# Designing a minibinder for a PRORP pentacotripeptide-repeat region

The target is the pentacotripeptide-repeat region of a PRORP domain-containing protein from Mesangiospermae.

Target sequence: MDVKGVTPDQVTFVGVLSACNHAGLINLGLNLFKSMTEEFSIDPLAEHYACMVDLLGRAGRLEEAFQLVRKMKIKANAGVWGALLGACRTHRNLELATLSAEKLLELEPHKTSNYVLLSNMYAEARRWDEVEKLRVMIKEAGAEKQPGCSWIENKNQMMF

Starting binder sequence: SREEFERIYFELLYELSELAKEADTKASRRLVVYIAFLLGRLQAMIEAGAPEEDIDELIERIRRALAELKAMN

Computed backbone of the complex, before any changes:
């Protein structure tokens, strides 16, 4: 088979790595990720890293997934940290899950679901002082929006 | 049927995974990536509801490429 005339690009590798992820094909995924950089000189995007983190994470290879994130030459986005968080929660690595949730809050500080998630992580770790700090942060964010405005007292679901 | 095509897609993907373990020449490694590229296209066509004859044609092209890879190993 002559493969000339077909040149893979970053989109190609997103597709094939995602397929490996869904099928649980860890070795093929690692092979293709290695080929991406070494055979084709294609720099991975955050999406490629997120696929690899999820693939490794579902295999329980959490330290490898974490090291992959640490070695990224580009800034890890919410997709990457979200994948690591999901894997760490599934395999009950509370410390890495908490670290990942902290990074998600840092990246998306206005997303209320990140505060709920991190609060649950701290409560699970019995870090009650951190839970209270998050509750204060949520109240201050709501109060900061009130100067010159009326706020209805119906925004209390985050207080639990 | 979409469900039948998805089953075939995963069968071909699993076959590629097994053959890739033995792909130790430059030609075979590049053929692995080529087949993975065609599988990505197949998945997109299935999801988009492309005409069944076009999906069947791509499946056959993938099968021929897999046979070539197997012969190289």
């Amino acid at each position: 088979m002559d493969v000339k005339g077909v040149t893979p690009d970053q989109v190609t590798f997103v597709g094939v790595l995602s397929a490996c992820n869904h099928a649980g094909l860890i070795n093929l995924g690692l092979n293709l990720f290695k080929s991406m950089t070494e055979e084709f000189s294609i720099d991975p995007l955050a999406e490629h890293y997120a696929c690899m983190v999820d693939l490794l994470g579902r295999a329980g290879r959490l330290e490898e997934a974490f090291q992959l994130v640490r070695k990224m030459k580009i800034k890890a986005n919410a997709g990457v940290w979200g994948a690591l968080l999901g894997a760490c929660r599934t395999h009950r690595n509370l410390e890495l899950a908490t670290l990942s949730a902290e990074k998600l809050l840092e990246l998306e500080p206005h997303k209320t679901s990140n505060y709920v998630l991190l609060s649950n992580m701290y409560a699970e770790a019995r870090r009650w002082d951190e839970v209270e700090k998050l509750r204060v942060m949520i109240k201050e964010a709501g109060a900061e929006k009130q100067p010159g405005c009326s706020w209805i007292e119906n925004k209390n679901q985050m207080m639990f | 049927s979409r469900e039948e095509f998805e089953r075939i897609y995963f069968e071909l993907l699993y076959e590629l995974s097994e053959l890739a373990k033995e792909a130790d020449t430059k030609a075979s490694r590049r053929l692995v990536v080529y087949i993975a590229f065609l599988l990505g296209r197949l998945q997109a066509m299935i999801e988009a509801g492309a005409p069944e004859e076009d999906i069947d044609e791509l499946i056959e092209r993938i099968r021929r490429a897999l046979a070539e890879l197997k012969a190289m190993n």

All structures here are predicted, and every effect on binding is judged from those models rather than measured.

## R30L + V33R

What happens when leucine replaces arginine, and arginine replaces valine, on the binder's helix 2?

The design ranks far worse than the start, which is kept. Originally, binder R30 rests against target F40, and V33 sits among target P8, F13 and F40. The variant cannot be placed reliably, so its contacts are unknown. A charge in that nonpolar patch is a plausible cause, though neither change is tested alone.

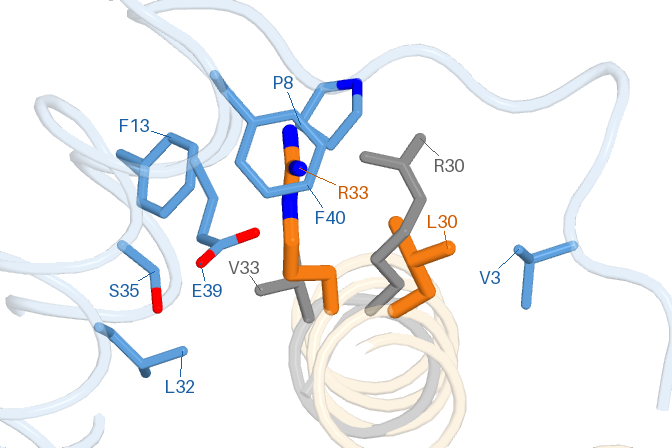
R30L + V33R laid onto the starting pose, with old side chains gray, new ones orange and target residues, including P8, F13 and F40, blue. Dashes in these pictures mark polar contacts in a single prediction; the description keeps to bonds found in a majority of the models.

## S17D + F37M

How does the binder fare with aspartate on helix 1 and methionine on helix 2?

Predicted binding is stronger, making this the best design so far. Binder D17 keeps serine's contacts with target L25 and L28 and adds a hydrogen bond to the L28 backbone. Flexible M37 reaches target P8 as well as V6 and T12, which phenylalanine already met, while binder Y34 loses contact with V6. Either change could supply the gain, and both carry forward.

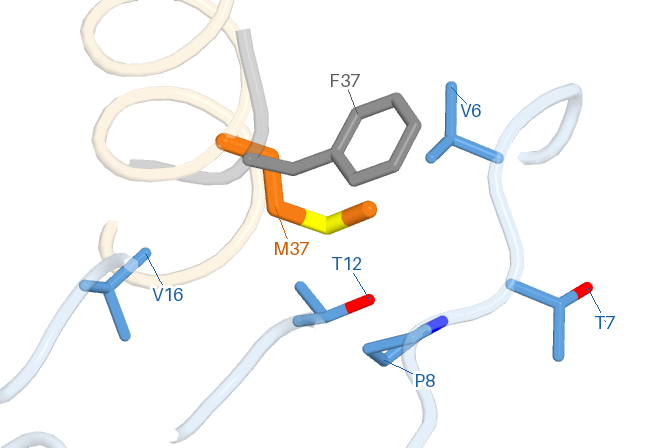
F37M beside target V6, P8 and T12.

## R29H + R30L

What if the adjacent arginines on helix 2 become histidine and leucine?

Predicted affinity decreases sharply, and the pair is dropped. In the best design so far, binder R29 forms a salt bridge with target E39, while R30 hydrogen-bonds to the E39 backbone and lies against target F40. The variant has no dependable binding position. Histidine is shorter and usually neutral, so losing the charge pairing may contribute.

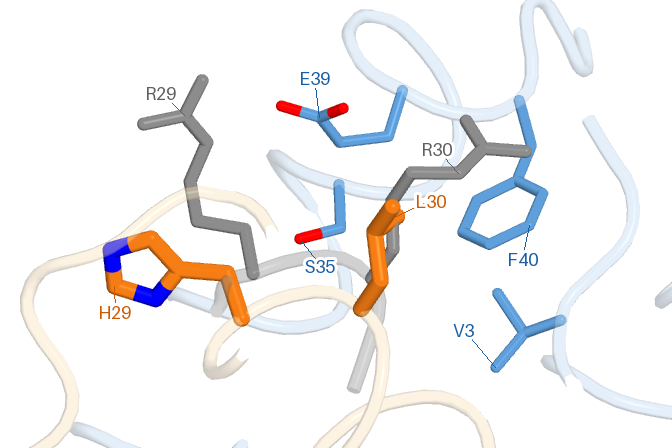
R29H + R30L near target E39 and F40.

## V33I + A36I

What comes of placing isoleucine at two small nonpolar sites on helix 2?

This is predicted to weaken binding greatly and is not kept. Binder I33 retains target P8, F13 and F40, and I36 retains V16, but both lose the contact their predecessors made with target L32. Binder R30 also loses its hydrogen bond, and D17 its packing against target L28. The extra bulk may keep the binder from seating closely.

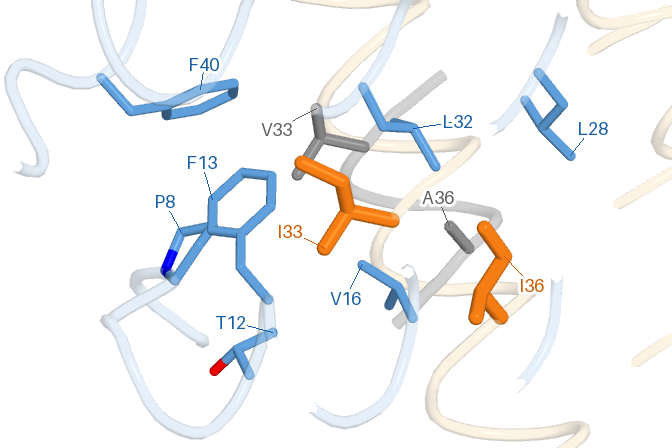
V33I + A36I with target F13, V16, L32 and F40.

## K21I + G40L

How do nonpolar replacements for a helix 1 lysine and a helix 2 glycine compare?

They are expected to enhance affinity, and both join the best design so far. Binder I21 settles against target N27, which lysine only grazed. L40 reaches target G15, where glycine made no lasting contact, and binder A20 gains contact with target N31. Since G15 has no side chain, it plausibly leaves room for leucine, though the benefit cannot be assigned to one change.

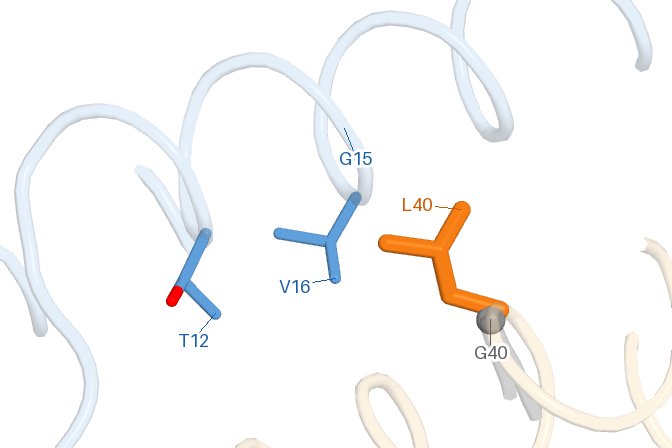
G40L beside target T12, G15 and V16.

## Y14L + R30M

What follows from leucine at 14 on helix 1 and methionine at 30 on helix 2?

Predicted affinity is about the same, so neither is adopted. Binder L14 keeps little of tyrosine's contact with target L25. M30 gives up the hydrogen bond to target E39, but retains F40 and adds V3. Elsewhere, binder D17 bonds to the target N27 backbone and K26 meets E39, so gains may offset losses.

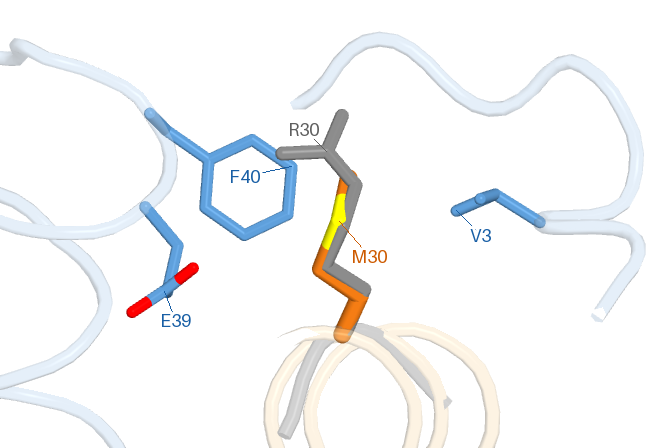
R30M with target V3, E39 and F40.

## L13F + V32T

Does an aromatic ring on helix 1, together with a hydroxyl on helix 2, make a difference?

The design ranks about level with the best so far, which stays. Binder F13 extends leucine's reach from target L25 to A19 and L28. T32, like valine, only skims target L28, N31 and L32. New hydrogen bonds also form to target N27 and N31, and the contacts do not explain why these additions bring no gain.

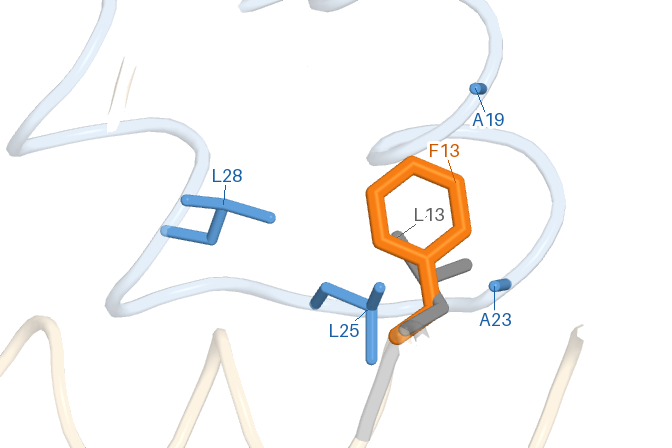
L13F among target A19, L25 and L28.

## E4R + K26R

What does arginine do near the beginning of each of the first two helices?

Predicted binding is essentially unchanged, and the pair is set aside. Binder position 4 has no stable target contact with either side chain. R26 forms a salt bridge with target E39, which lysine scarcely reached. Because binder R29 already pairs with E39, another positive partner may add little.

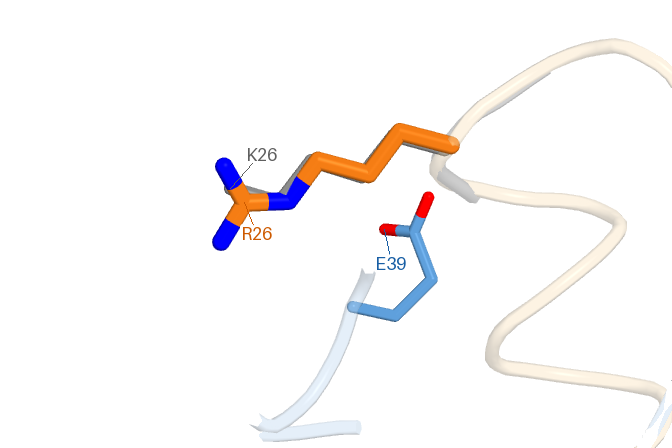
K26R beside target E39.

## D17W + Y34W

How does tryptophan fare at both 17 on helix 1 and 34 on helix 2?

The pair is expected to reduce affinity substantially and is discarded. Binder W17 still touches target L25 and L28 but lacks aspartate's hydrogen bond to the backbone. Nearby, binder A20 and I21 lose their packing against target N31 and N27. W34 meets target V6 just as tyrosine does in the best design so far, which makes position 17 the likelier cause.

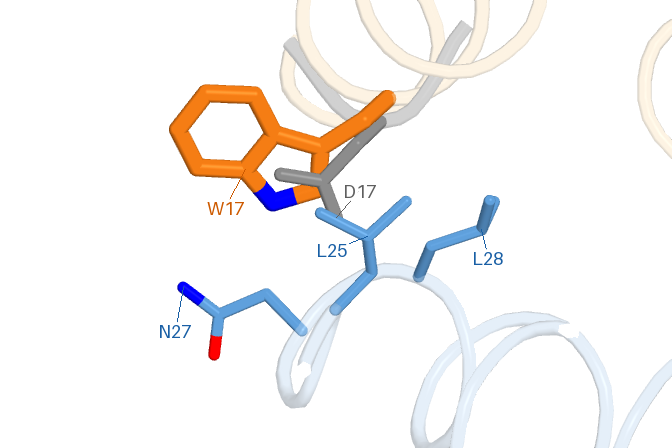
D17W with target L25, N27 and L28.

## L16F + V33M

What if a helix 1 leucine becomes phenylalanine and a helix 2 valine becomes methionine?

Predicted binding is much weaker, so neither change stays. Binder F16 keeps leucine's contact with target L28. M33 adds target T12 and V16 but loses L32, while binder D17 and A20 no longer nestle against target L28 and N31. Either larger side chain could be shifting helix 1 out of its fit.

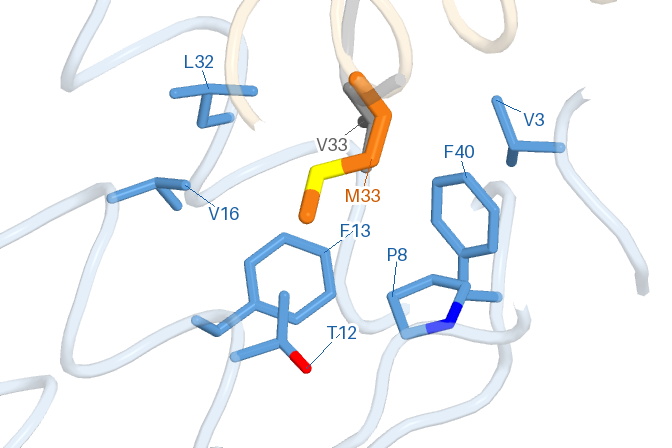
V33M among target P8, T12, F13, V16, L32 and F40.

## K26R + R61E

What is the effect of arginine at 26 on helix 2 with a charge reversal on helix 3?

The ranking hardly moves, and the best design so far stands. Binder R26 only brushes target M1 and E39 here, little more than lysine did, and forms no salt bridge. Binder position 61 makes no lasting target contact with either charge, consistent with the flat result.

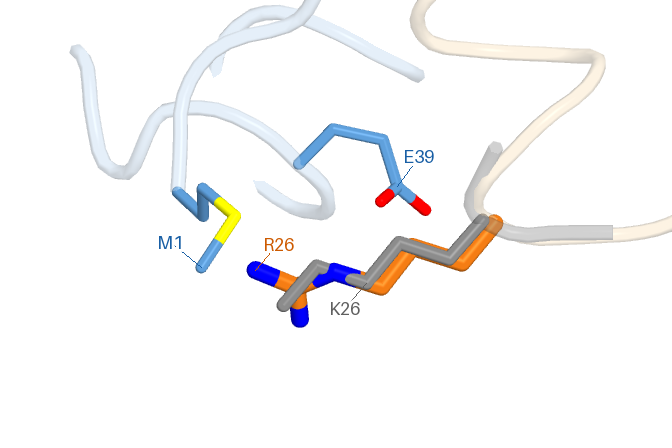
K26R near target M1 and E39.

## K26R + R30I

And if helix 2 gains an arginine at 26 while trading the one at 30 for isoleucine?

Predicted affinity holds steady, and the changes are not retained. Binder R26 turns lysine's glancing contact with target E39 into a salt bridge. I30 loses the bond to the E39 backbone but stays against target F40, suggesting that a nonpolar side chain can cover part of arginine's role.

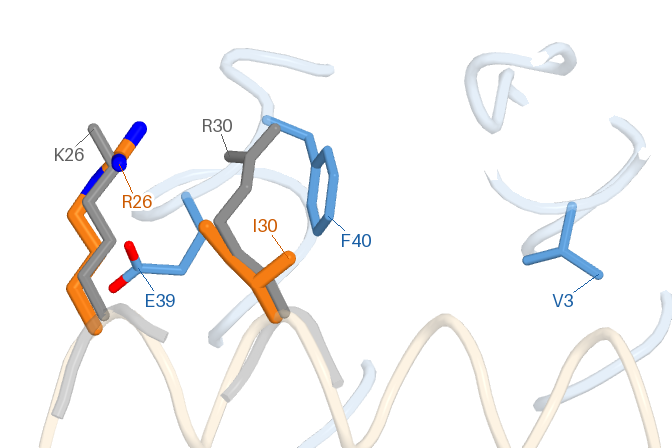
K26R + R30I with target V3, E39 and F40.

## L13F + E22G

How does helix 1 respond to phenylalanine at 13 and glycine at 22?

Binding is predicted to stay much as it is, so nothing carries forward. Binder F13 again adds target A19 and L28 to leucine's L25 contact, and position 22 has no steady partner before or after. Glycine tends to destabilize helices, but no separate cost can be established here.

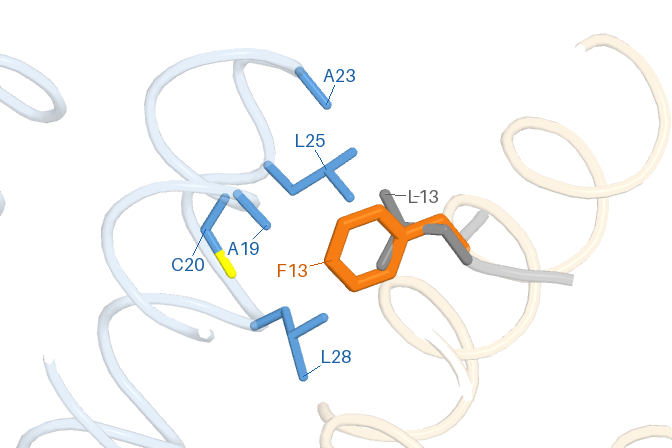
L13F beside target A19, C20, L25 and L28.

## L13F + K26R

What happens when phenylalanine on helix 1 is combined with arginine on helix 2?

This design ranks about the same and does not replace the best so far. Binder F13 spreads beyond target L25 to A19 and L28, and R26 makes the salt bridge to target E39 that lysine lacked. Even together, these added contacts bring no clear predicted advantage.

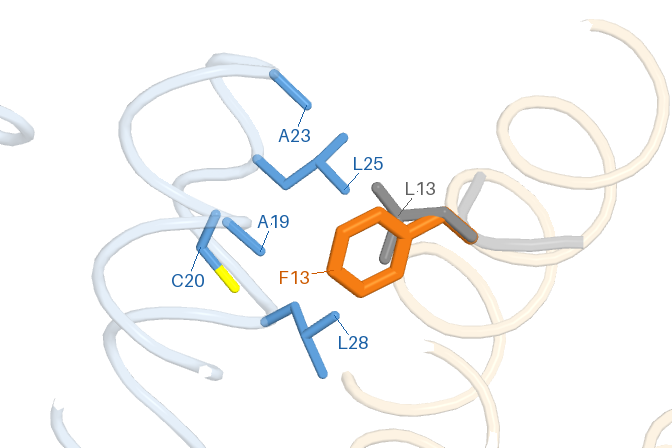
L13F with target A19, A23, L25 and L28.

## Y9M + D17T

Where do methionine at 9 and threonine at 17, both on helix 1, leave the design?

It ranks far worse and is dropped. Binder M9 loses tyrosine's faint contact with target A19. T17 still touches target L28 but loses L25 and the backbone hydrogen bond. Binder A20, I21 and V33 also lose their packing against target N31, N27 and L32, respectively. The resemblance to the D17W design suggests that aspartate helps position this stretch of helix 1.

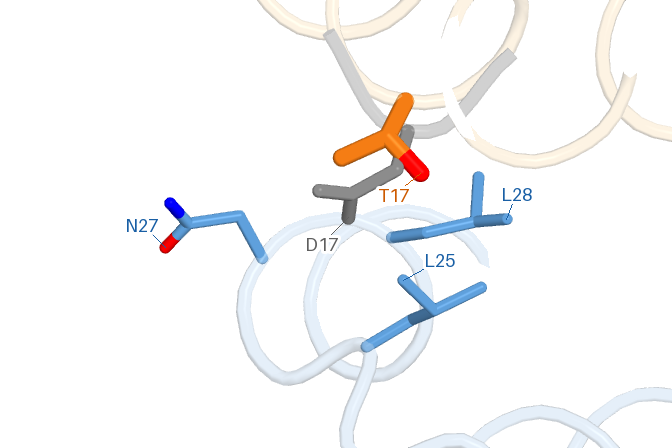
D17T beside target L25, N27 and L28.

## K26R + V32T

What do arginine at 26 and threonine at 32 do together on helix 2?

No real shift in affinity is predicted, and neither is kept. Binder R26 lies more fully against target E39 than lysine did and forms a salt bridge, while T32 remains as peripheral as valine. Hydrogen bonds appear from binder D17 to the target N27 backbone and from the binder A23 backbone to target N31, without evident benefit.

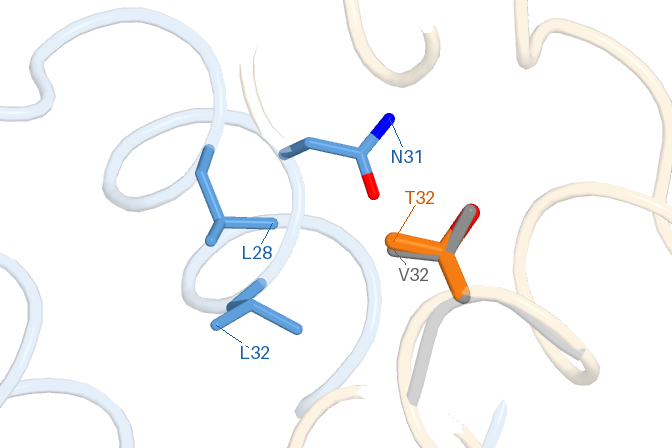
V32T near target L28, N31 and L32.

## V33L + A36Y

How does helix 2 fare with leucine at 33 and tyrosine at 36?

Predicted affinity decreases greatly, so the best design so far remains. Binder Y36 keeps alanine's contacts with target V16 and L32, adds C20 and L28, and hydrogen-bonds to the C20 backbone. However, binder L33 loses target F13, M37 loses P8, and L40 loses G15. Despite further hydrogen bonds to target N27 and N31, the bulk seems to disturb the nonpolar fit along helix 2.

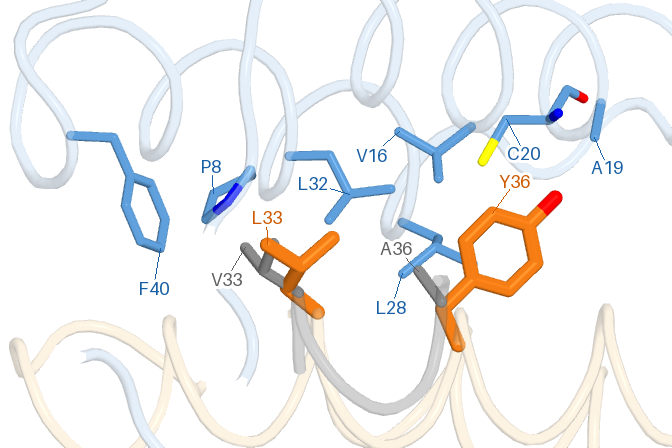
V33L + A36Y among target P8, V16, C20, L28, L32 and F40.

## Y14M + D24T

What about methionine on helix 1 and threonine in the loop that follows it?

Predicted binding is comparable, and the pair is left out. Binder M14 only grazes target L25, where tyrosine sat firmly, and position 24 has no consistent target contact in either form. As with Y14L, the ring at 14 appears dispensable.

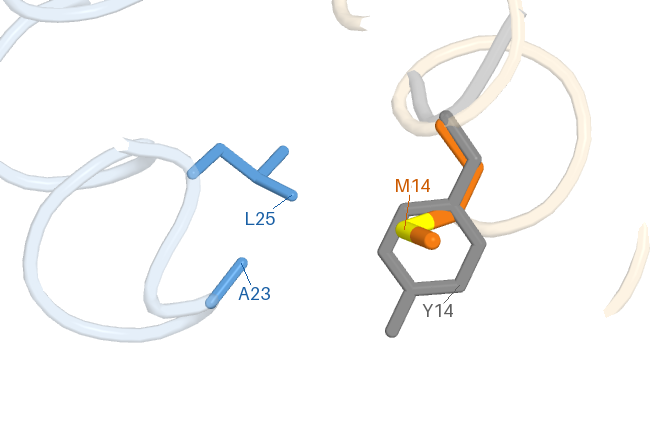
Y14M beside target A23 and L25.

## R30I + V32T

What results from isoleucine at 30 and threonine at 32 on helix 2?

Affinity is expected to remain about the same, and neither change is adopted. Binder I30 keeps target F40 but loses arginine's bond to the E39 backbone, and T32 stays marginal. Binder K26 gains contact with E39, and hydrogen bonds form to target N27 and N31, perhaps compensating.

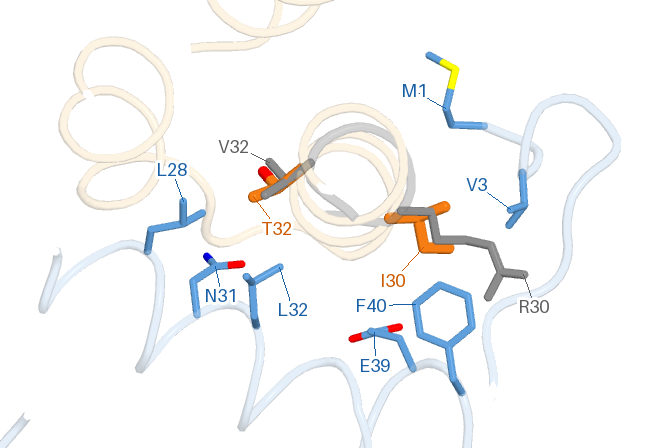
R30I + V32T with target L28, N31, L32, E39 and F40.

## S17D + K21I + F37M + G40L

The best design overall carries these four changes. It ranks far better than the start, and its interface is predicted with confidence.

Final binder sequence: SREEFERIYFELLYELDELAIEADTKASRRLVVYIAMLLLRLQAMIEAGAPEEDIDELIERIRRALAELKAMN

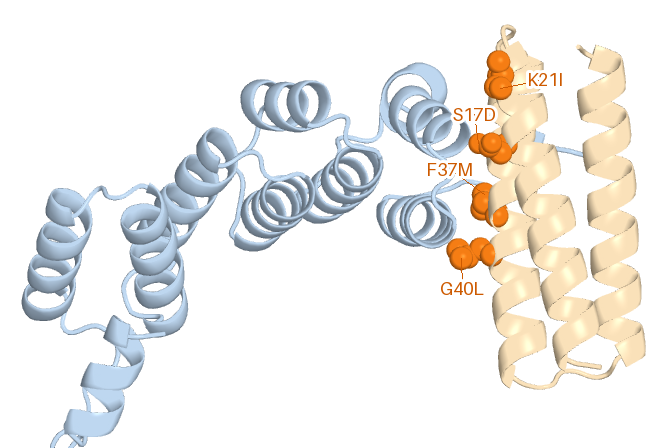
The whole final complex, with the target pale blue, the binder pale orange and side chains that differ from the start as orange spheres.

## What this target wants from a binder

The predictions favor two helices presenting a closely fitted, largely nonpolar face with a few polar anchors. Since changes come in pairs, the roles of individual positions are inferences.

On helix 2, they favor small side chains at the center: V33 against target P8, F13, L32 and F40, and A36 against target V16 and L32. Longer nonpolar side chains fit further along, with M37 over target V6, P8 and T12, and L40 over G15. Binder R29 supplies a positive partner for target E39. Position 30 stays against target F40 as arginine, methionine or isoleucine. Leucine there appears only in designs that rank far worse, although its companion changes may be responsible.

On helix 1, the predictions favor D17, hydrogen-bonded to the target L28 backbone, with A20 and I21 against target N31 and N27. Nonpolar side chains at binder positions 13 and 16 cover target L25 and L28.

They argue against enlarging positions 33 and 36, putting a charge at 33, replacing D17 with tryptophan or threonine, or removing R29 and R30 together. Extra contacts from F13 or R26 bring no clear predicted gain, so preserving the central fit appears to matter more than reaching additional target residues.